The target was an integrase family protein from Gammaproteobacteria, possibly a single domain of it: MAKSAYPTGVENHGGTLRIWFIYKGSRVRESLGVPDTPKNRKVAGELRASVCFSIKTGSFNYAAQFPDSPNLKRFGMESKEITVLELAE

The starting binder was a 120-residue nanobody (VHH): EVQLVESGGGLVQPGRSLTLSCAASGFTVSDNVVGWYRQAPGKQRELVAAIEDEETFYIDSVRGRFTISRDNAKNSIYLQMNSLRPEDTALYYCARIEYSLSLFRWVFYWGQGTQVTVSS

Modelled complex:
């Protein structure tokens, strides 16, 4: 009797949580590296909603939110020394 | 001050068992999401097992072989590792996993790690 209680855009991938969302016209996925617990599912859904809202309003800072993401390279956002400074600005 | 101290690692042959221990201080393990991560040479640290509110969670590669448990009186968590394989070789970390509302991301508190080596 499993509940299908994953929030929109939240999924289990290999035992940990992952989110997906649309960024610059493409579906992207971000592995969260956290256990698939009921608390973490809820929180991942809230995180995903916040990310989507920030994208919609033009305030989303990808590198600040996902500083270790492989997708930074995909979108040309890699900065070896500047990520901390970008967060401060 | 949050501290996590792992112990119980070692060199063992394939098919054998080990029990890892983690003594926590500065927080109550039963009030938190706590668990075990591992990092093999040249790889990213990955979740192994976690416990929250009497529920346990495992990654697919260890399910059925590893068991996480908690002793609230000792403020400790354990990882029973059975049927060990060479691919289980890694530095094993005890972790407290907490979501930060102000940062909008998970924050991890790590121990020093304990080495598990599975080799003939």
């Amino acid at each position: 009797m499993a509940k299908s209680a994953y929030p929109t855009g939240v999924e289990n991938h290999g035992g940990t949580l992952r989110i997906w969302f649309i960024y610059k016209g493409s579906r992207v996925r971000e592995s969260l590296g956290v256990p698939d617990t009921p608390k973490n599912r809820k929180v991942a859904g809230e995180l995903r909603a916040s990310v989507c809202f920030s994208i919609k309003t033009g305030s989303f800072n990808y590198a600040a939110q996902f500083p270790d993401s492989p997708n930074l390279k995909r979108f040309g956002m890699e900065s070896k020394e500047i990520t901390v400074l970008e967060l401060a600005e | 001050e949050v501290q996590l101290v792992e112990s119980g690692g070692g060199l063992v042959q394939p098919g054998r068992s080990l029990t890892l221990s983690c003594a926590a201080s500065g927080f109550t393990v039963s009030d938190n999401v706590v668990g075990w991560y591992r990092q093999a040479p040249g790889k990213q640290r990955e979740l192994v097992a976690a416990i929250e509110d009497e529920e346990t969670f495992y990654i697919d590669s260890v399910r059925g072989r590893f068991t996480i448990s908690r002793d609230n009186a000792k403020n400790s968590i354990y990882l029973q590792m059975n049927s060990l394989r060479p691919e289980d070789t890694a530095l094993y970390y005890c972790a407290r996993i907490e979501y930060s509302l102000s940062l909008f991301r998970w924050v991890f508190y790590w121990g020093q790690g304990t080495q598990v080596t599975v080799s003939s």

The site on the target centred on the Leu32–Thr37 loop and the following helix, which presented Lys39, Asn40, Val43, Ala44, Glu46, Leu47 and Ser50. It also included Gly14–Thr16, Ala64, Gln65 and Pro67. All structures and outcomes were computed rather than measured, each effect coming from a comparison of modelled interfaces. Numbering is sequential along each chain and follows no antibody scheme. Each variant was built on and compared with the current lead, initially the starting binder.

## Round 1

Glu52→Asn/Trp106→Leu altered two binder loops. Glu52 in CDR2 had hydrogen-bonded to target Thr37, while Trp106 in CDR3 had lain against target Leu32, Val34, Asn40, Val43 and Ala44 and hydrogen-bonded to Asn40. The pair was predicted to make the nanobody bind far worse. No reliable binding pose emerged, and the two effects could not be separated.

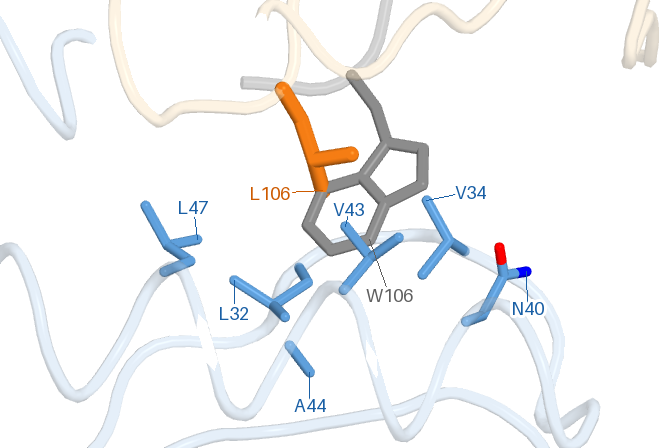
Trp106→Leu beside target Leu32, Val34, Asn40 and Val43, with the old side chain gray, the new one orange and target residues blue. Dashes in these pictures mark polar contacts in a single prediction; only those that persist from model to model count as bonds in the text.

## Round 2

Trp106→Ile alone replaced the indole lying between the target's loop and helix. So edited, the binder was expected to bind less strongly. It could not be placed on the target with confidence; a short, branched chain probably could not span this largely nonpolar patch.

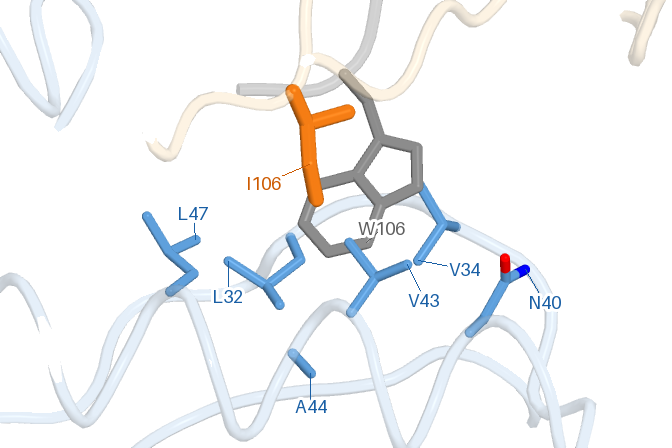
Trp106→Ile beside target Leu32, Val34, Val43 and Ala44.

## Round 3

Trp106→Met put a flexible side chain where the indole had met the same patch. In this variant, predicted recognition of the target was far poorer. The pose was again uncertain, suggesting that length and hydrophobicity were no substitute for a broad, rigid ring.

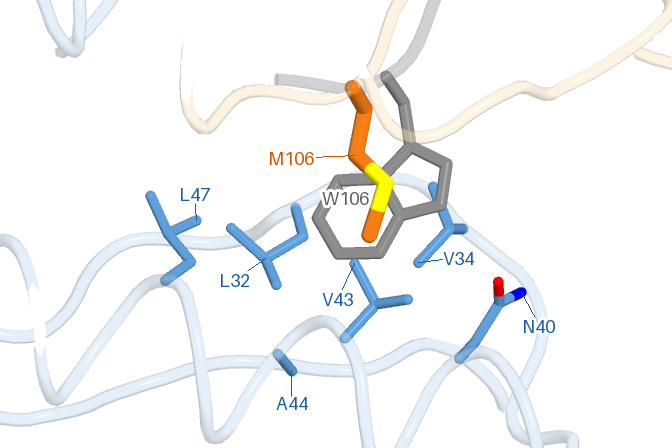
Trp106→Met beside target Val34, Asn40 and Val43.

## Round 4

Tyr58→Thr shortened a CDR2 residue that had only grazed target Gly15. Computed affinity roughly matched that of the current lead, and the replacement was not kept. Threonine made no persistent target contact, so the ring had probably contributed little.

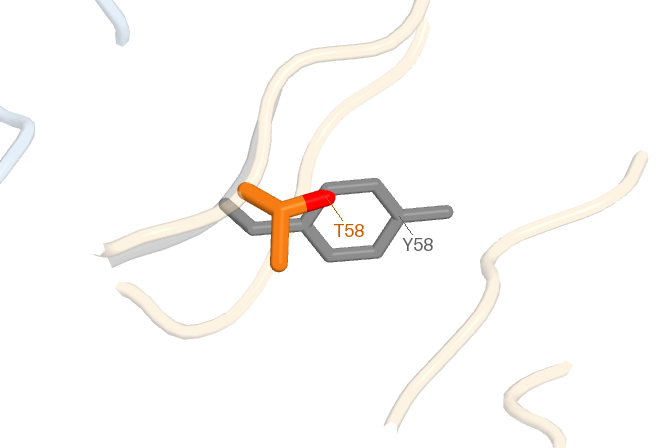
Tyr58→Thr, with no target residue near enough to draw.

## Round 5

Arg105→Gln removed a CDR3 charge that had lightly touched target Ala64, Gln65 and Pro67. It yielded a binder modelled as about equivalent to the current lead, which stayed in place. Glutamine still brushed Ala64 and Gln65, and in this background there was apparently little to lose.

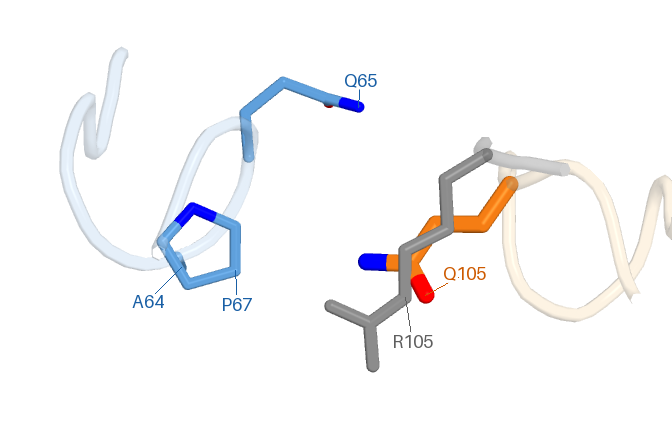
Arg105→Gln beside target Ala64, Gln65 and Pro67.

## Round 6

Phe104→Tyr added a hydroxyl to a CDR3 residue whose backbone had hydrogen-bonded to target Gln65. The change did not appreciably alter predicted affinity and was set aside. The backbone bond persisted, as might be expected with so similar a ring. Binder Arg105 gained a hydrogen bond to the backbone of target Ala64, while binder Glu52 lost its packing against target Thr37.

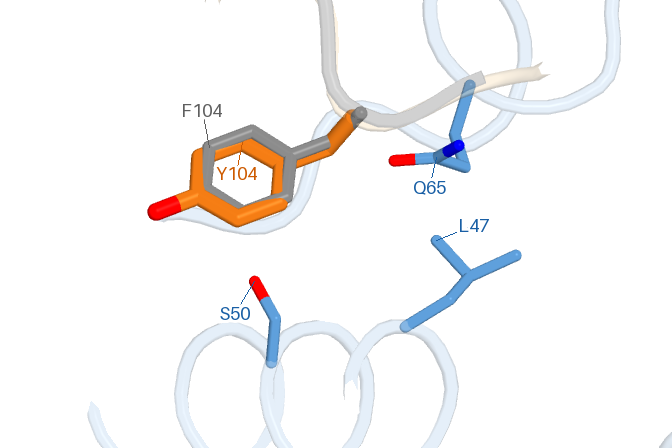
Phe104→Tyr beside target Leu47, Ser50 and Gln65.

## Round 7

Leu103→Gln changed a CDR3 residue that had no stable contact with the target. The nanobody was predicted to bind much as before, and the current lead was retained. Glutamine made no lasting contact either, consistent with a position outside the interface.

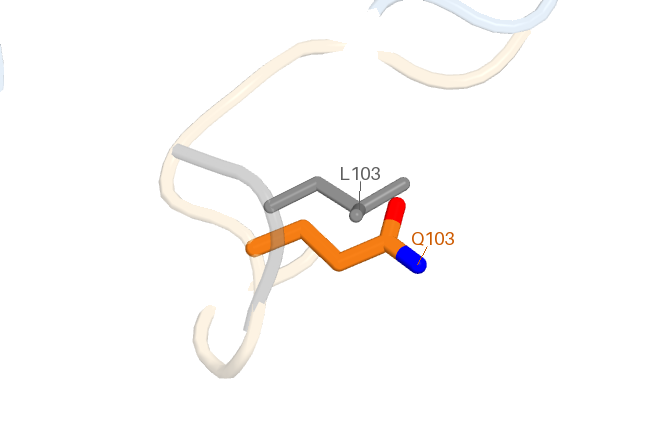
Leu103→Gln, with no target residue near enough to draw.

## Round 8

Ile59→Ser/Trp106→Thr introduced two small polar residues. Ile59 in CDR2 had skimmed target Gly14, Gly15 and Thr16, and Trp106 had covered the patch around target Val34 and Val43. With both edits, the binder was expected to bind far less strongly. No dependable pose was obtained. Losing the indole could have sufficed, although the serine's share was unknown.

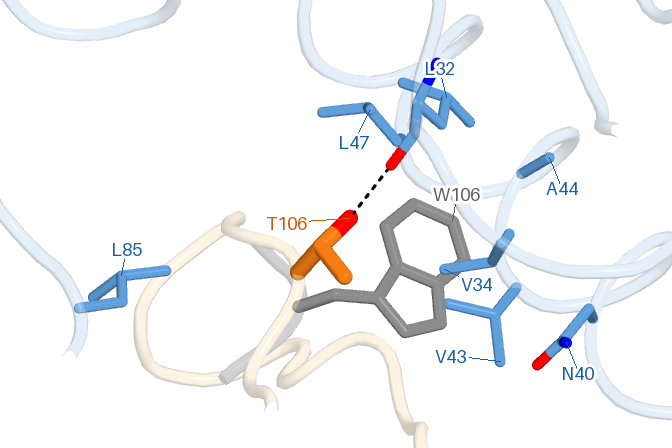
Trp106→Thr beside target Leu32, Val34, Asn40 and Val43.

## Round 9

Trp106→Val/Phe108→Asn removed two CDR3 rings, both of which had rested on target Val34, with Trp106 also reaching the helix. Modelled recognition of the target was far poorer. The complex could not be confidently arranged, plausibly because so much nonpolar surface was removed at once.

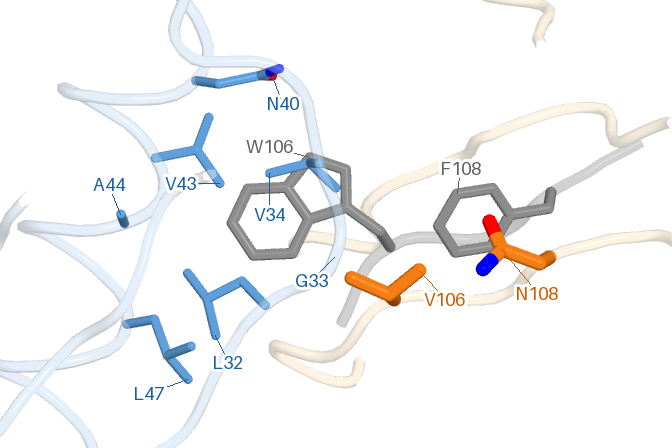
Trp106→Val/Phe108→Asn beside target Leu32, Gly33, Val34 and Val43.

## Round 10

Ile59→Lys placed a charge where isoleucine had made glancing contact with target Gly14–Thr16. Predicted affinity increased, and this variant became the current lead. Lysine itself only grazed Gly14. Elsewhere, binder Glu52 exchanged its contacts with target Thr37 for a salt bridge to target Lys39, binder Phe108 gained contact with target Gly33, and binder Phe57 left target Asp36. The benefit may therefore have been indirect, arising from a small resettling of the interface.

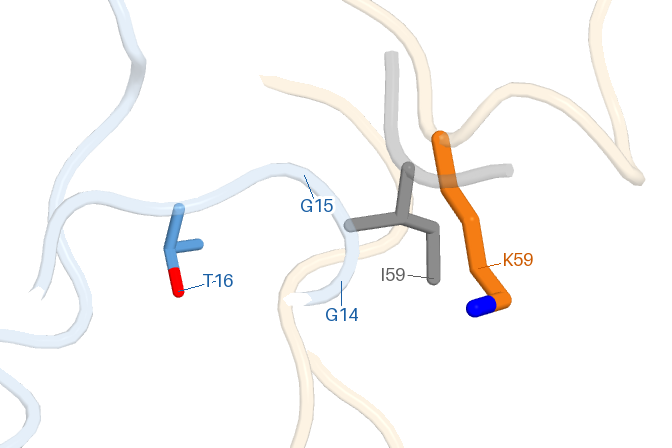
Ile59→Lys beside target Gly14, Gly15 and Thr16.

## Round 11

Arg105→Thr/Trp106→Leu changed adjacent CDR3 residues. In the current lead, Arg105 lay against target Pro67, and Trp106 against target Leu32, Val34, Asn40, Val43 and Ala44. The pair yielded what was predicted to be a far looser binder. Without a trustworthy pose, the loss could not be traced to particular contacts.

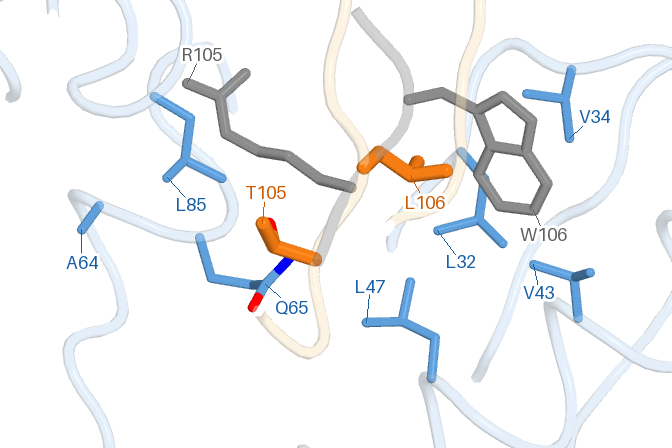
Arg105→Thr/Trp106→Leu beside target Val34, Val43, Ala64 and Gln65.

## Round 12

Trp106→Leu was next made alone, removing the indole from the same patch. The change greatly decreased computed affinity. The pose was once more unreliable, so leucine was damaging even with binder Glu52 and Arg105 intact, probably because it filled too little of the space.

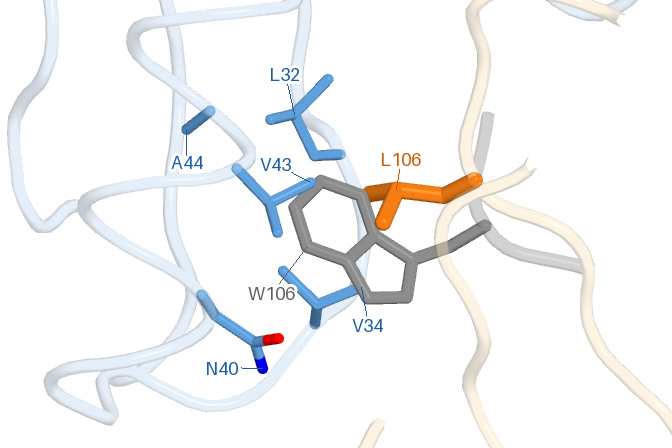
Trp106→Leu beside target Leu32, Val34, Asn40, Val43 and Ala44.

## Round 13

Trp106→Phe put a single aromatic ring where the indole had bridged the target's loop and helix. It was predicted to make the nanobody bind worse. Phenylalanine kept contact with target Leu32, Val34, Asn40 and Val43 but did not reach Ala44. Binder Glu52 traded its salt bridge for a hydrogen bond to target Thr37, and binder Val33 and Phe57 gained contacts with target Pro35 and Asp36, respectively. The smaller ring appeared to preserve the pose while only partly filling the patch.

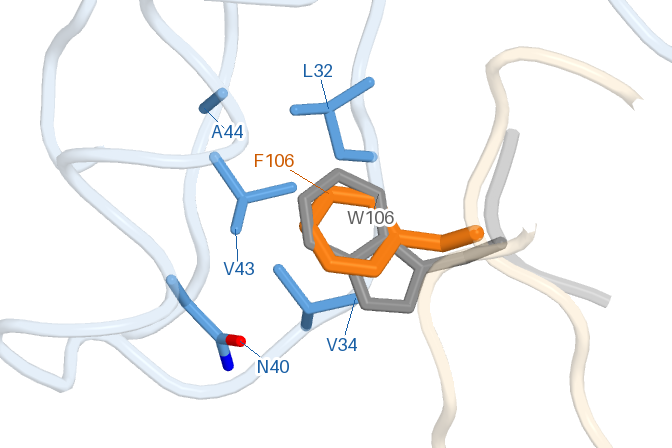
Trp106→Phe beside target Leu32, Val34, Asn40, Val43 and Ala44.

## Round 14

Arg105→Ile replaced the long side chain resting on target Pro67 with a branched, nonpolar one. The edited binder was expected to bind far less strongly. Isoleucine had no sustained target contact, and the backbone bond from binder Phe104 to target Gln65 disappeared. Binder Phe57 gained contact with target Asp36, and binder Trp106 a hydrogen bond to target Asn40. Arginine may have helped seat this stretch of CDR3 in the current lead.

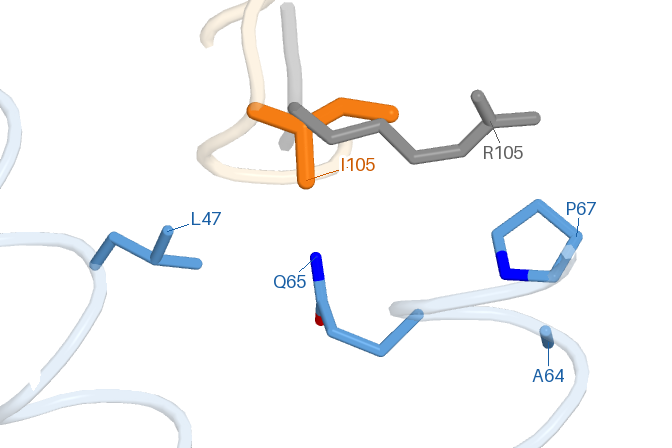
Arg105→Ile beside target Ala64, Gln65 and Pro67.

## Round 15

Phe104→Leu removed the ring from the residue whose backbone bonded to target Gln65. Predicted recognition of the target was poorer. That bond survived, but binder Glu52 returned from target Lys39 to Thr37, and binder Phe57 regained target Asp36. Since tyrosine had been tolerated, an aromatic ring seemed preferable here, although the local contacts did not show why.

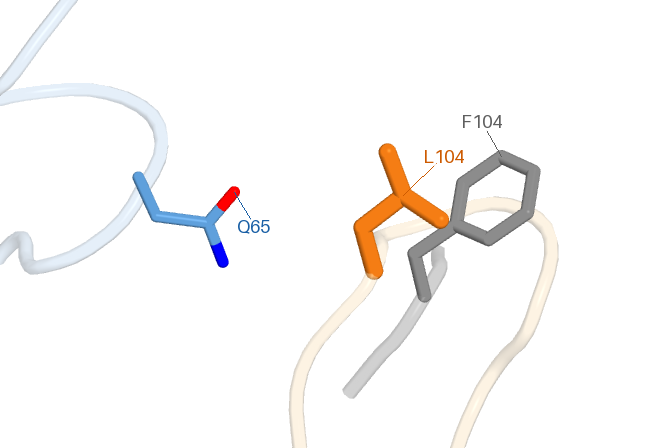
Phe104→Leu beside target Gln65.

## Round 16

Arg105→Gln was repeated in the Lys59 background, where arginine lay against target Pro67. Computed affinity fell sharply relative to the current lead. Glutamine hydrogen-bonded to the backbone of target Ala64, but the shifts of round 10 were reversed, including the salt bridge to target Lys39 and the contact with target Gly33. The same replacement had been neutral in round 5, suggesting that arginine mattered only once the interface had resettled.

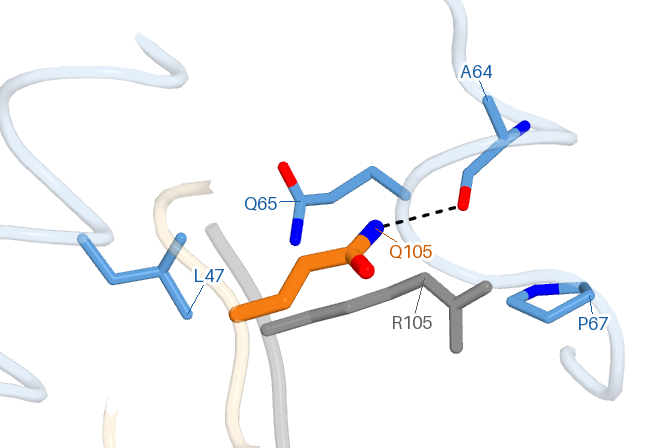
Arg105→Gln beside target Leu47, Ala64, Gln65 and Pro67.

## Round 17

Tyr99→Phe removed the hydroxyl from a CDR3 ring lying against target Val43. It yielded a binder predicted to be far tighter, which became the current lead. Phenylalanine kept the Val43 contact, and binder Arg105 gained a hydrogen bond to the backbone of target Ala64. The hydroxyl had shown no bonding partner on the target, so its removal may have spared the cost of burying a polar group against a nonpolar helix face.

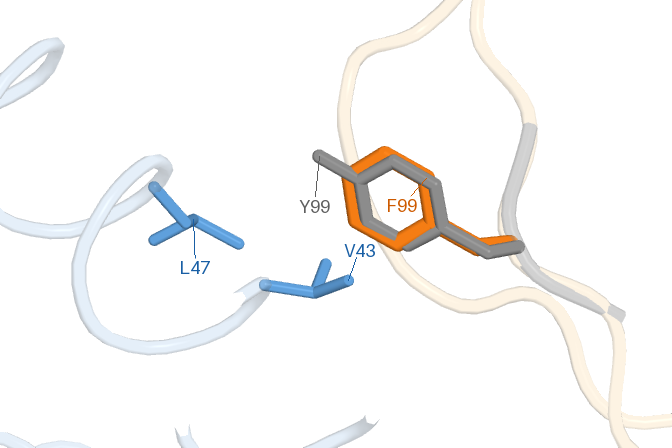
Tyr99→Phe beside target Val43 and Leu47.

## Round 18

Ala50→Thr/Phe104→Tyr added two hydroxyls. Ala50 in CDR2 had touched target Pro35, while Phe104 by now lay against target Glu46, Leu47 and Ser50 as well as bonding to Gln65. The change increased modelled affinity, and both replacements were carried forward. Thr50 stayed on Pro35, Tyr104 kept all those contacts except Glu46, and binder Phe57 shifted from target Thr37 to Asp36. Threonine may have fitted Pro35 more snugly, or tyrosine may have suited its partly polar surroundings. Neither could be credited alone, since the neutral result for Phe104→Tyr came from a different background.

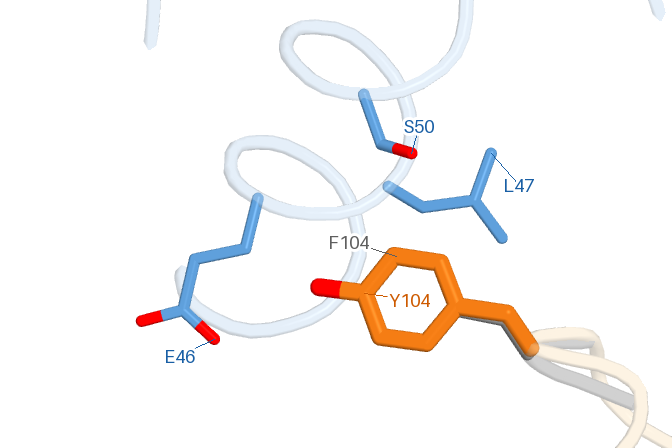
Phe104→Tyr beside target Glu46, Leu47 and Ser50.

## Round 19

Arg105→Leu/Trp106→Ile made both positions aliphatic. Arg105 had bonded to the backbone of target Ala64 and touched Gln65 and Pro67, while Trp106 had covered its usual patch plus target Leu47. The pair was predicted to make the nanobody bind far worse. Leu105 retained only target Gln65, and Ile106 only target Leu32, Val34 and Leu47. Among other shifts, binder Phe99 spread onto target Val34 and Asn40, and binder Tyr104 lost target Leu47. Neighbouring residues apparently could not make up for the two shortened side chains.

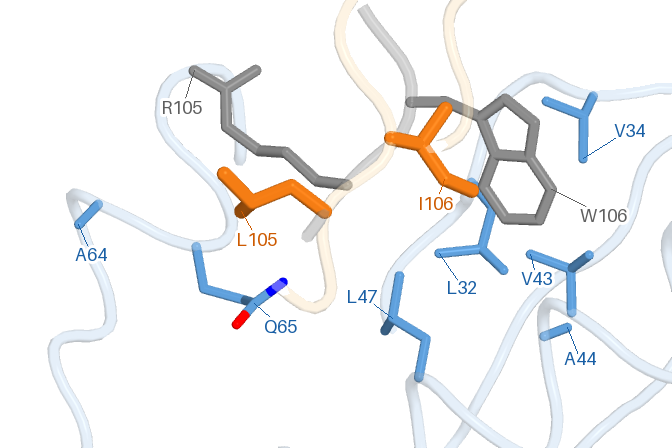
Arg105→Leu/Trp106→Ile beside target Leu32, Val34, Leu47 and Gln65.

## Final design and target preferences

The best design was that of round 18, carrying Ala50→Thr/Ile59→Lys/Tyr99→Phe/Phe104→Tyr. Its interface was modelled with confidence, and it was predicted to bind far better than the starting nanobody.

Its sequence was: EVQLVESGGGLVQPGRSLTLSCAASGFTVSDNVVGWYRQAPGKQRELVATIEDEETFYKDSVRGRFTISRDNAKNSIYLQMNSLRPEDTALYYCARIEFSLSLYRWVFYWGQGTQVTVSS

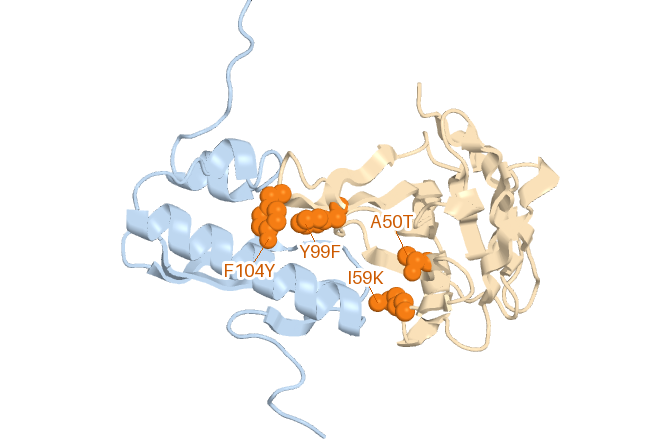
The final complex, with the target pale blue, the binder pale orange and side chains that differ from the start shown as orange spheres.

The predictions favored an aromatic CDR3 spread over the target's loop and helix. Binder Trp106 was central, covering target Leu32, Val34, Asn40, Val43, Ala44 and Leu47, and every variant lacking it fared worse. Binder position 99 favored phenylalanine over tyrosine against target Val43 and Leu47. Position 104 favored an aromatic ring, with its backbone bonded to target Gln65. Once Lys59 was present, position 105 favored arginine, which ultimately reached target Ala64, Gln65 and Pro67.

Around this core, binder Tyr37 hydrogen-bonded to the backbone of target Gly33, and binder Phe108 lay against the same glycine. Binder Leu47, Thr50 and Phe57 gathered around target Pro35, and binder Glu52 paired with target Lys39. Most of these supporting positions were not tested singly. At the binder's rim, lysine was favored over isoleucine at 59, while positions 58 and 103 each tolerated the one polar replacement tried.

The changes to avoid, according to the predictions, were a smaller side chain at binder position 106, however hydrophobic, a ring hydroxyl at 99, loss of the ring at 104, and loss of Arg105 in a binder carrying Lys59.